# Supplementary Note: Changes at the Interface of a Nanobody Against GldH

The target is the gliding motility lipoprotein GldH from Flavobacterium, possibly shown here as a single domain.

Target sequence: MKKILFVFAMLLLISCNGKTVYSESGDVPENRWQKADIKTYEFEIDQAATQYEIEVLMSYVYGSQVRPLPLIAEITYPDGQMRSSEFSLEFKNAGEDLGDCSGDFCDIAQKIPTQETLVPGKYKLRLMHNSNEPFVANVLNLGIRVSQLND

Starting nanobody, numbered sequentially along the chain: QVQLQESGGGLVQAGGSLRLSCATSTHLDDLSAMAWFRQAPGKEREFVAVLMLLFGRPDYANSVKNRFTISRDNAKNTVYLQMNSLKPEDTAVYYCAAAERGGNHRYPENYDNWGQGTQVTVSS

Co-folded model of the target and the binder:
């Protein structure tokens, strides 16, 4: 009951607030990000000649993420071409938390590497983890944010 | 440099309410967290509340939980601290702080940007 209602509430956020063009996030069932649980996002860019970035968003239990988490982002561009980006989420640098932590929880946003200027049109992004484990434990929320960089 | 300006402090009787405001010179979307700390005479500056801005997640010191509420207004680049059921032990100078980077946001050392403080006095 509770997780079904929460999922419905999280699906409605498309925001254009200052730099943000698109933001969507949602619960991770049982706080375990399963390898087969591919998160899919669809968004549209409507302004040319502006630089954009795409970030992965994650909320997690404080102290639970000590090693970099390998991720794969598959992006389908408006022309139908699909490109894959392999990268890692970094949670710590020299022992310090990179996320925004308070109490029992941390929130982090990190750039998904792209090599190209994002052109106007419709995009599809598929996000999955590439760790050695069948699931990543203690992950509460996952999402992406698309932002306009050149204001 | 992010500029912070607090307002809303004053004198109030025990059991009363007060709302503090902290206006920033930048969009809240450019910040990692905004927090309130307080310092009573002869005491160390202590954590009161934080709003972690990425997911809008609040966190509170145990002494103020269920009495204080932190919230935001993105259009005004402002964070609020609603203080209800005030007690004499809430008397302090209240400071707004903003973080541009990650870390443990309960610690003052994580904040490079601070307001000048606003006095809250709760009479018995």
């Amino acid at each position: 009951m509770k997780k079904i209602l929460f999922v419905f509430a999280m699906l409605l956020l498309i925001s254009c607030n200052g730099k943000t063009v698109y933001s969507e996030s949602g619960d991770v069932p049982e706080n375990r990000w399963q390898k087969a649980d591919i998160k899919t996002y669809e968004f549209e860019i409507d302004q040319a000649a502006t630089q954009y970035e795409i970030e992965v968003l994650m909320s997690y239990v404080y102290g639970s993420q000590v090693r970099p988490l390998p991720l794969i982002a598959e992006i389908t561009y408006p022309d139908g071409q699909m490109r894959s980006s392999e990268f890692s989420l970094e949670f710590k640098n020299a022992g310090e938390d990179l996320g925004d932590c308070s109490g029992d929880f941390c929130d982090i946003a990190q750039k998904i590497p792209t090599q190209e200027t994002l052109v106007p049109g419709k995009y599809k992004l598929r996000l999955m983890h590439n760790s050695n484990e069948p699931f990543v434990a203690n992950v509460l929320n996952l999402g992406i944010r698309v932002s306009q960089l050149n204001d | 440099q992010v500029q912070l300006q607090e307002s809303g402090g004053g004198l109030v009787q025990a059991g009363g309410s007060l709302r503090l405001s902290c206006a920033t010179s930048t969009h809240l979307d450019d910040l990692s967290a905004m927090a309130w700390f307080r310092q009573a005479p002869g005491k160390e500056r202590e954590f009161v509340a934080v709003l972690m801005l990425l997911f809008g997640r609040p966190d509170y010191a145990n002494s103020v939980k269920n009495r204080f509420t932190i919230s935001r207004d993105n259009a005004k680049n402002t964070v609020y601290l609603q203080m209800n059921s005030l007690k004499p032990e809430d008397t302090a100078v209240y400071y707004c702080a903003a973080a541009e980077r990650g870390g443990n946001h309960r610690y003052p050392e994580n904040y490079d940007n601070w307001g000048q403080g606003t006095q809250v006095t709760v009479s018995s």

Every structure, contact and verdict below is the output of a computational model; none has been measured at the bench.

## 1. H105K

The first variant replaces H105, in the binder's CDR3 loop, with lysine. In the starting design, which is the first working design, H105 lies against the target's D100, hydrogen-bonds to it, and pairs backbone to backbone with the target's C101.

The change is predicted to be beneficial, and K105 is carried forward. The lysine keeps the backbone pairing and the contact with D100, and adds a salt bridge to that aspartate. Elsewhere, the binder's R57 loses a hydrogen bond to the target's S59, while S32 and F55 pick up small contacts. A full positive charge facing an acidic residue is the likely reason for the gain.

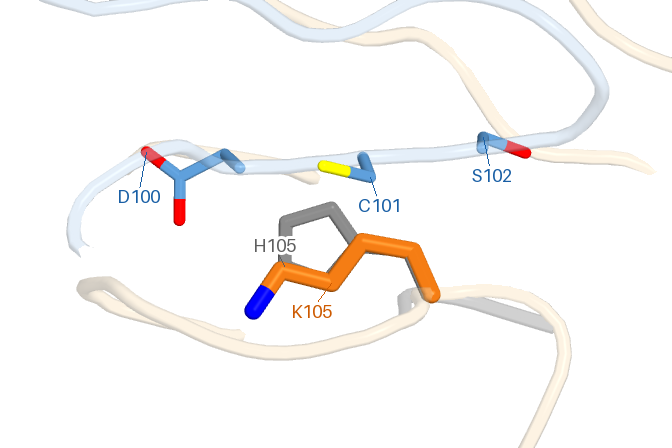
Close-up of H105K with target residues D100, C101 and S102; the old side chain is gray, the new one orange and the target's residues blue. Dashes in these pictures mark polar contacts in a single prediction; a bond that most other predictions lack is treated as absent in the text.

## 2. L54R

The next change puts arginine in place of L54 in CDR2. The leucine sits in a largely nonpolar part of the site, against the target's L57, I108 and A109 and beside D107.

This variant scores far below the working design, so L54 stays. R54 reaches D100 and forms a salt bridge there, but every contact the leucine made is gone, and the binder's S32, F55 and K105 each lose a contact as well. The new ion pair apparently does not repay the lost nonpolar contact.

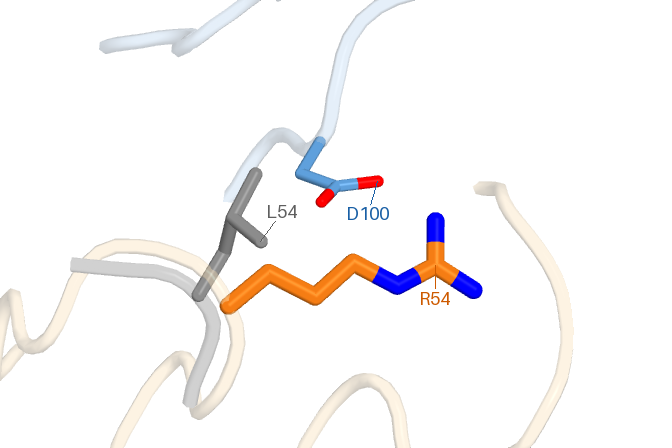
Close-up of L54R with target residue D100.

## 3. S32G

S32, in CDR1, rests against the target's D100. Here it becomes glycine, which removes the side chain altogether.

The change is predicted to be neutral, and the working design keeps its serine. G32 has almost no contact left with D100. Two contacts appear elsewhere: the binder's D29 hydrogen-bonds to the target's T20, and the binder's G103 pairs through its backbone with D97. The small serine probably contributes little here, so little is lost with it.

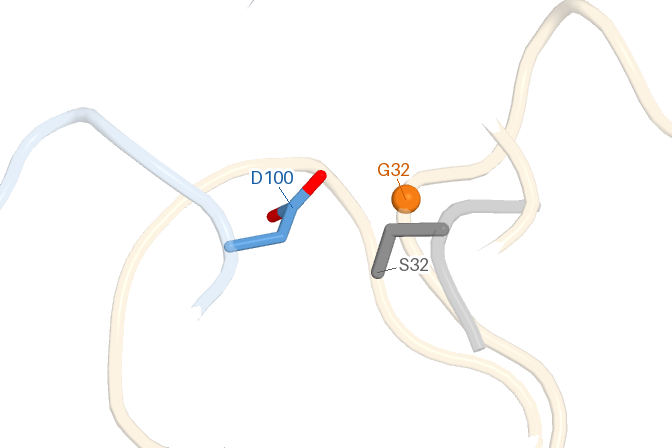
Close-up of S32G with target residue D100.

## 4. G103R

G103 is in CDR3, where it has no side chain to offer and meets the target through backbone pairing with C101. This variant gives it the long, positively charged side chain of arginine.

It is predicted to bind worse than the working design, and G103 is retained. The backbone pairing survives, and R103 even gains a salt bridge with the target's E96. The contacts alone therefore do not explain the drop; one possibility is that a large side chain is poorly accommodated at this position.

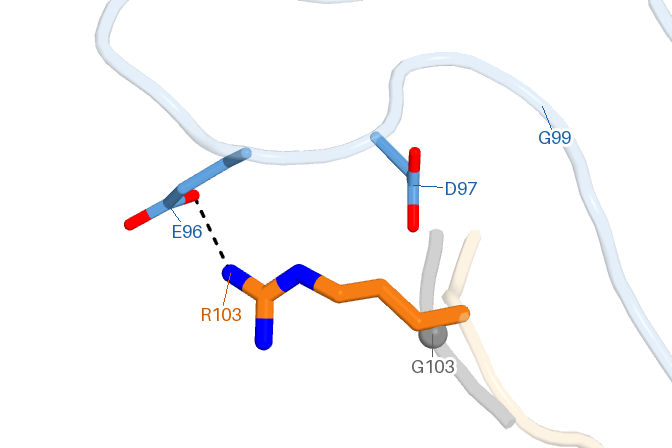
Close-up of G103R with target residues E96, D97 and G99.

## 5. L54W

Position 54 changes again, this time from leucine to tryptophan, a larger side chain that is still mostly nonpolar. The leucine being replaced touches the target's L57, D107, I108 and A109.

The variant scores about level with the working design, which is left unchanged. W54 holds on to D107, I108 and A109, gives up L57 and reaches R145 instead. Its nonpolar character probably lets it stand in for leucine, with the extra size bringing no clear advantage.

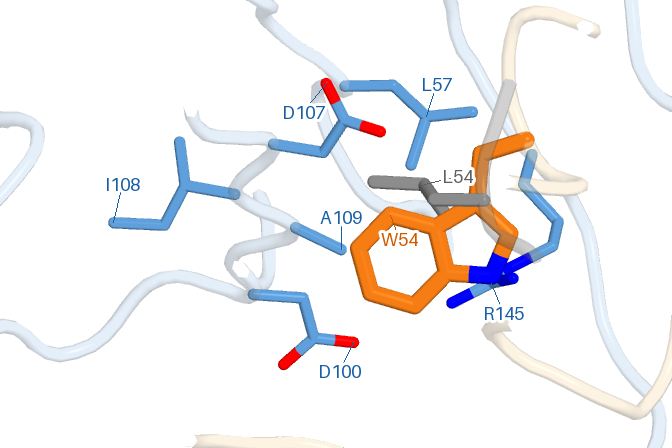
Close-up of L54W with target residues L57, D100, D107, I108, A109 and R145.

## 6. G103Q

At G103, the CDR3 glycine whose backbone pairs with the target's C101, glutamine is now introduced: a side chain that is polar but uncharged.

The outcome is a predicted loss of binding, and the glycine remains. Q103 lies against D97 and hydrogen-bonds to that residue's backbone, but the pairing with C101 disappears. In CDR1, the binder's H27 gains contact with the target's N17. The new side-chain contacts seem not to make up for the lost backbone pairing.

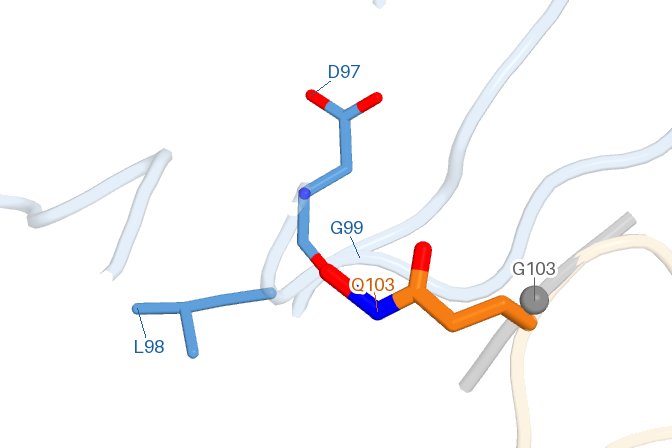
Close-up of G103Q with target residues D97, L98 and G99.

## 7. F55Y

F55 in CDR2 touches a broad set of target residues: S25, L57, M58, S59, D107 and N141. Changing it to tyrosine keeps the aromatic ring and adds a hydroxyl group.

This is predicted to be deleterious, and F55 is kept. Y55 gains a hydrogen bond to N141 but no longer touches S25 or L57. The added polarity may suit this partly nonpolar surface less well, even with a hydrogen bond in return.

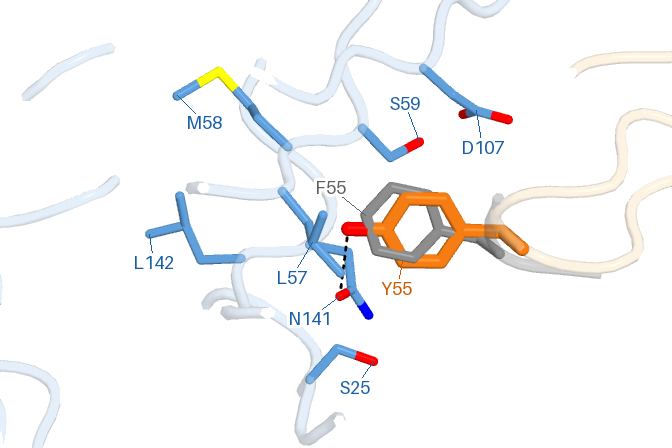
Close-up of F55Y with target residues S25, L57, M58, S59, D107, N141 and L142.

## 8. M52I

M52, also in CDR2, lies against the target's D100, C101 and S102. Isoleucine replaces it here, exchanging one nonpolar side chain for another of different shape.

The two designs score about the same, and methionine stays in place. I52 keeps D100 and S102, loses C101 and touches D107. Around it, small contacts come and go: R57 gains a hydrogen bond to the backbone of S102, while S32 and F55 each lose a contact. Since both side chains are nonpolar, the exchange plausibly changes little overall.

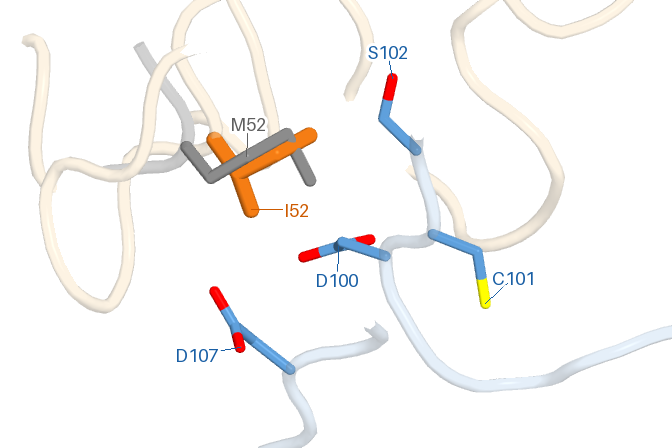
Close-up of M52I with target residues D100, C101, S102 and D107.

## 9. G103T

Threonine now takes the place of G103, whose backbone pairs with the target's C101. It is much smaller than arginine or glutamine, though its side chain is branched.

The variant scores below the working design and is not adopted. T103 rests against D97, and the pairing with C101 is lost. Even a modest side chain appears unwelcome where glycine lets the backbone approach the target.

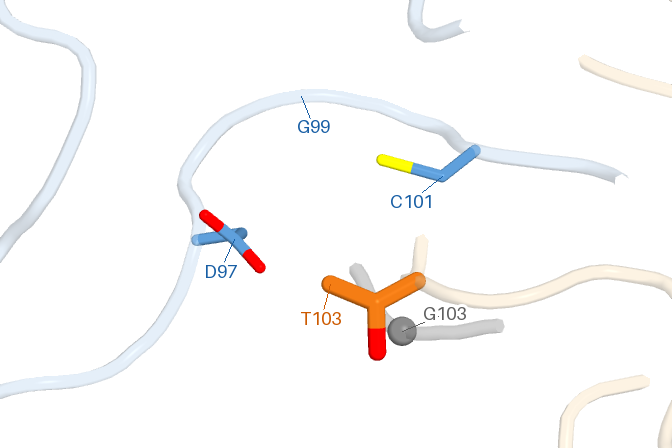
Close-up of G103T with target residues D97, G99 and C101.

## 10. K105S

This variant returns to K105, the lysine carried forward earlier, which forms a salt bridge with the target's D100 and pairs through its backbone with C101. Serine replaces it, a short side chain with no charge.

Binding is predicted to be worse, so the lysine stays. S105 preserves the backbone pairing and adds a side-chain hydrogen bond to the backbone of C101, and R57 regains its hydrogen bond to S59. All contact with D100 is lost, however, and the missing charge is the likeliest cost.

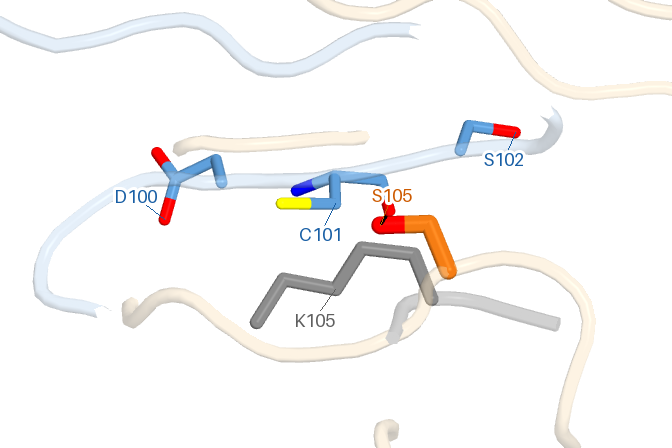
Close-up of K105S with target residues D100, C101 and S102.

## 11. R57S

R57, in CDR2, lies against the target's F105 and forms a salt bridge with D107. The change to serine removes both its length and its charge.

The model predicts a deleterious effect, and R57 is retained. S57 makes no lasting contact with the target. Losing an ion pair to an acidic residue, with nothing in its place, is a reasonable explanation.

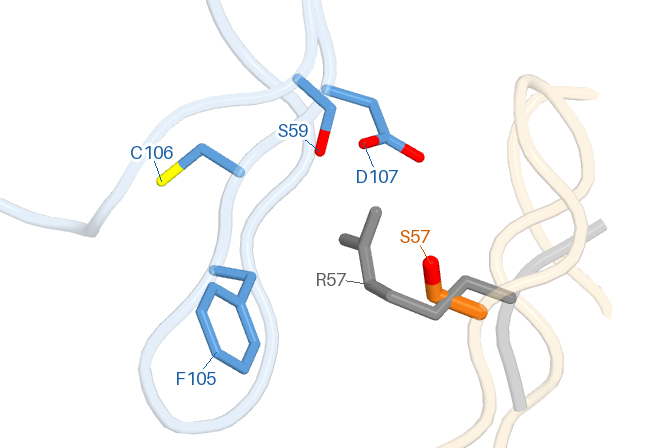
Close-up of R57S with target residues S59, F105, C106 and D107.

## 12. S32D

The CDR1 residue S32, which rests against the target's D100, is changed to aspartate, bringing in a negative charge.

This scores below the working design, and serine is kept. D32 still touches D100, but the two residues carry the same charge at close range. Repulsion between them probably accounts for the loss, since removing the side chain entirely at this position was predicted to be neutral.

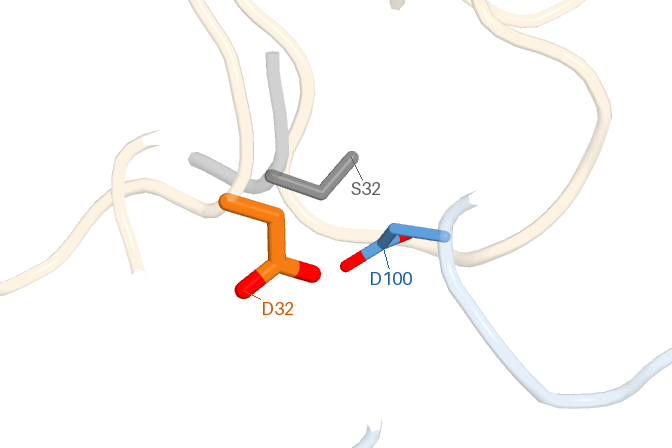
Close-up of S32D with target residue D100.

## 13. D59L

D59, in CDR2, hydrogen-bonds to the target's S102 and to the backbone of its neighbor G103. Leucine is similar in size but can form no such bonds through its side chain.

The predicted loss is large, and the aspartate stays. L59 has only marginal contact with S102 and G103. In CDR3, the binder's own G103 loses its pairing with C101, and K105 no longer lies against D100. Swapping a hydrogen-bonding side chain for a nonpolar one next to polar partners likely starts the damage, though the disturbance reaches beyond position 59.

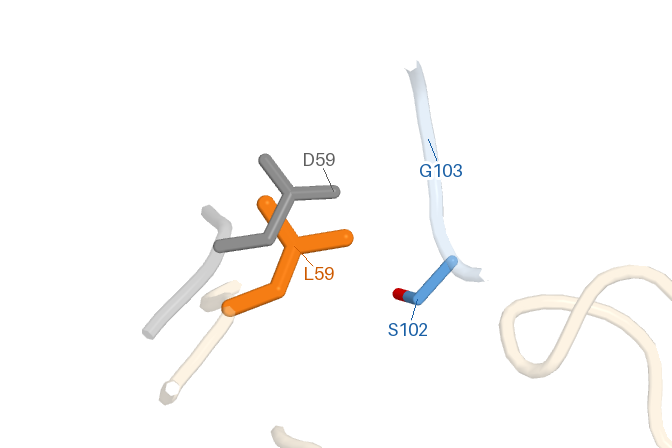
Close-up of D59L with target residues S102 and G103.

## 14. K105Y

Tyrosine is tried at K105, the residue that holds the target's D100 by a salt bridge and C101 by backbone pairing.

It scores far below the working design, which keeps its lysine. Y105 still pairs with C101 and hydrogen-bonds to D100, but the salt bridge is gone and the whole binder shifts on the target. The lost charge probably contributes; the larger drop than with serine may reflect the bulky ring and the shifted pose.

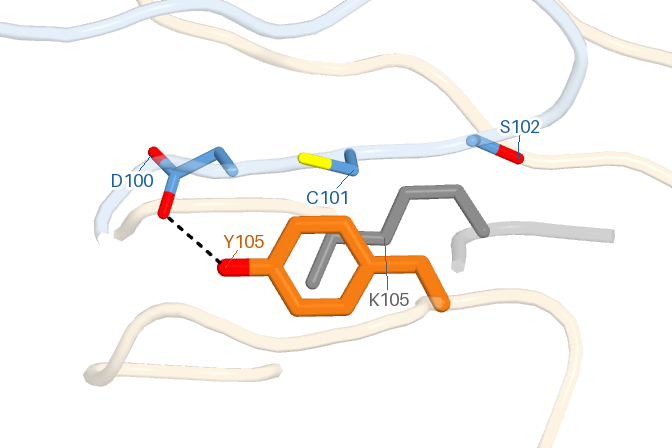
Close-up of K105Y with target residues D100, C101 and S102.

## 15. S32E

Glutamate replaces S32, again placing a negative charge near the target's D100, now on a side chain longer than aspartate's.

The variant is predicted to bind much worse, and S32 is kept. E32 lies against D100 with like charges close together, and the binder's G103 loses its backbone pairing with C101. Charge repulsion is again the likely cause; why the penalty exceeds that of aspartate is less certain.

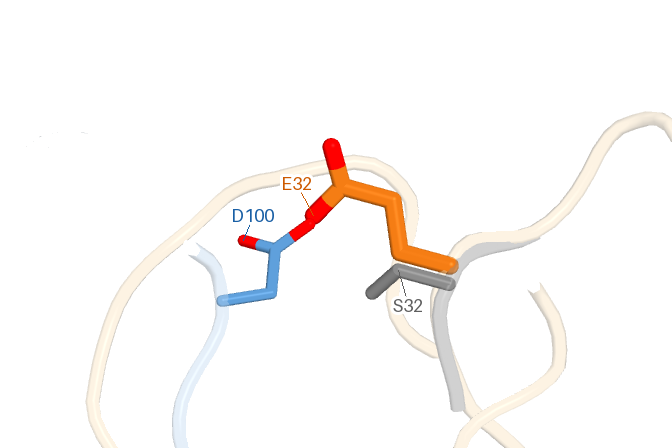
Close-up of S32E with target residue D100.

## 16. M52R

Position 52 is revisited with arginine. The methionine it replaces lies against the target's D100, C101 and S102 without any polar bond.

The change is predicted to be beneficial, and R52 joins K105 in the working design. The arginine keeps contact with D100 and C101, adds F105, hydrogen-bonds to S102 and to the backbone of D100, and forms a salt bridge with D107. Nearby, R57 trades its contact with F105 for a hydrogen bond to N141, and S32 and F55 each lose a contact. A positive charge beside acidic residues is the probable source of the gain.

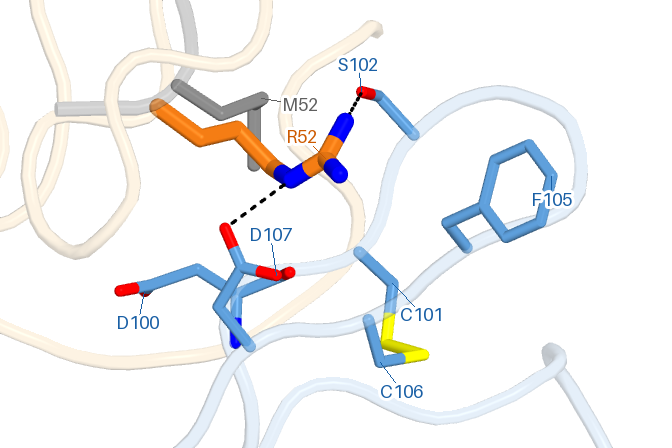
Close-up of M52R with target residues D100, C101, S102, F105, C106 and D107.

## 17. S32R

In the updated working design, S32 hydrogen-bonds to the target's D100. This variant replaces it with arginine, whose charge is opposite to that of D100.

It scores above the working design, and R32 is carried forward. The arginine lies against D100, forms a salt bridge with it, and hydrogen-bonds to the backbone of L98. Attraction between opposite charges fits the result, just as repulsion fits the losses with aspartate and glutamate.

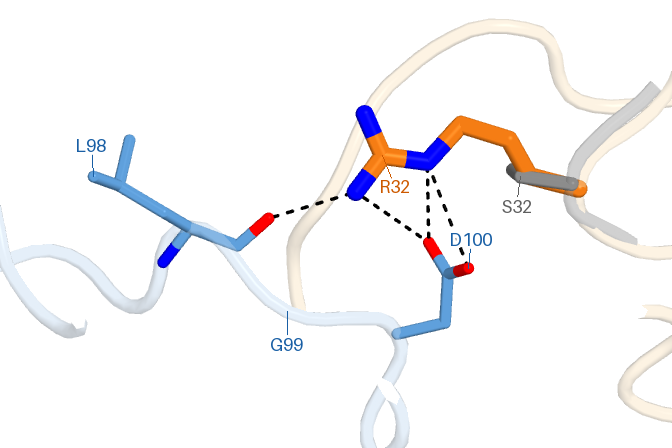
Close-up of S32R with target residues L98, G99 and D100.

## 18. V50M

V50 sits at the CDR2 edge of the interface, with only slight contact with the target's S102. Methionine is longer and more flexible.

The predicted effect is strongly deleterious, and valine stays. M50 does rest against S102, but the neighboring R52 loses its contact with C101 and exchanges its hydrogen bond to the S102 side chain for one to that residue's backbone. The added bulk may disturb R52, though these modest shifts do not fully explain so large a drop.

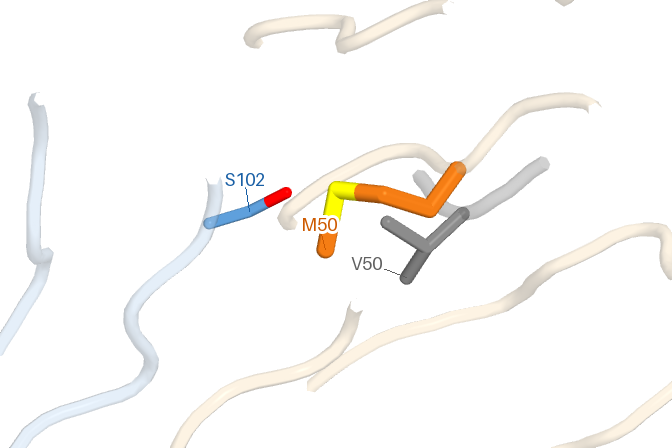
Close-up of V50M with target residue S102.

## The final design

The best design overall carries H105K, M52R and S32R. It is predicted to bind far better than the starting nanobody, with a confidently modelled interface.

Final nanobody: QVQLQESGGGLVQAGGSLRLSCATSTHLDDLRAMAWFRQAPGKEREFVAVLRLLFGRPDYANSVKNRFTISRDNAKNTVYLQMNSLKPEDTAVYYCAAAERGGNKRYPENYDNWGQGTQVTVSS

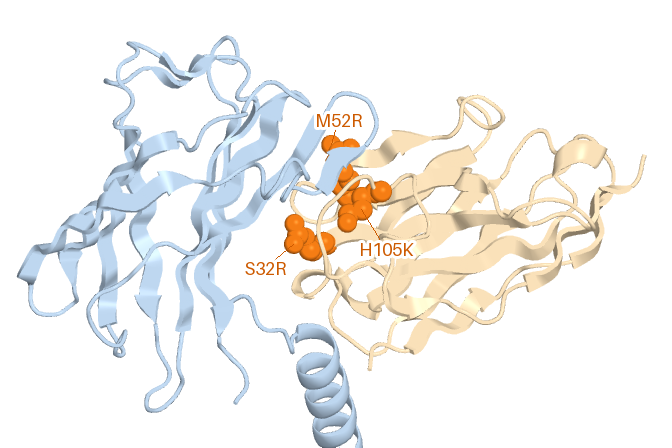
The whole final complex, with the target in pale blue, the binder in pale orange, and the side chains that differ from the start as orange spheres.

## What this target wants from a binder

The predictions favor positive charge facing the target's acidic residues. D100 is the center: K105 and R32 both form salt bridges with it, while R52 does so with D107. At position 105, losing the charge lowers the score with either serine or tyrosine. At position 32, arginine helps, glycine is neutral, and acidic side chains hurt. Position 57 also favored arginine over serine, but that was tested before R52 took up D107, so its present importance is uncertain.

Charge is not welcome everywhere. Position 54 favors a nonpolar side chain against L57, I108 and A109; leucine and tryptophan are about equal, and arginine is much worse. Position 55 favors phenylalanine over tyrosine.

Position 59 favors aspartate, which hydrogen-bonds to S102 and the backbone of G103; leucine was the only alternative tried. The binder's own G103 is best left as glycine, since arginine, glutamine and threonine all score lower, even when they make new contacts. Position 50 favors valine over methionine, for reasons the contacts only partly show.

The designs to avoid, then, are those that set acidic side chains near D100, put charge into the nonpolar patch at 54, or add a side chain at 103. A new contact alone is a poor guide: several variants gain one and still score lower.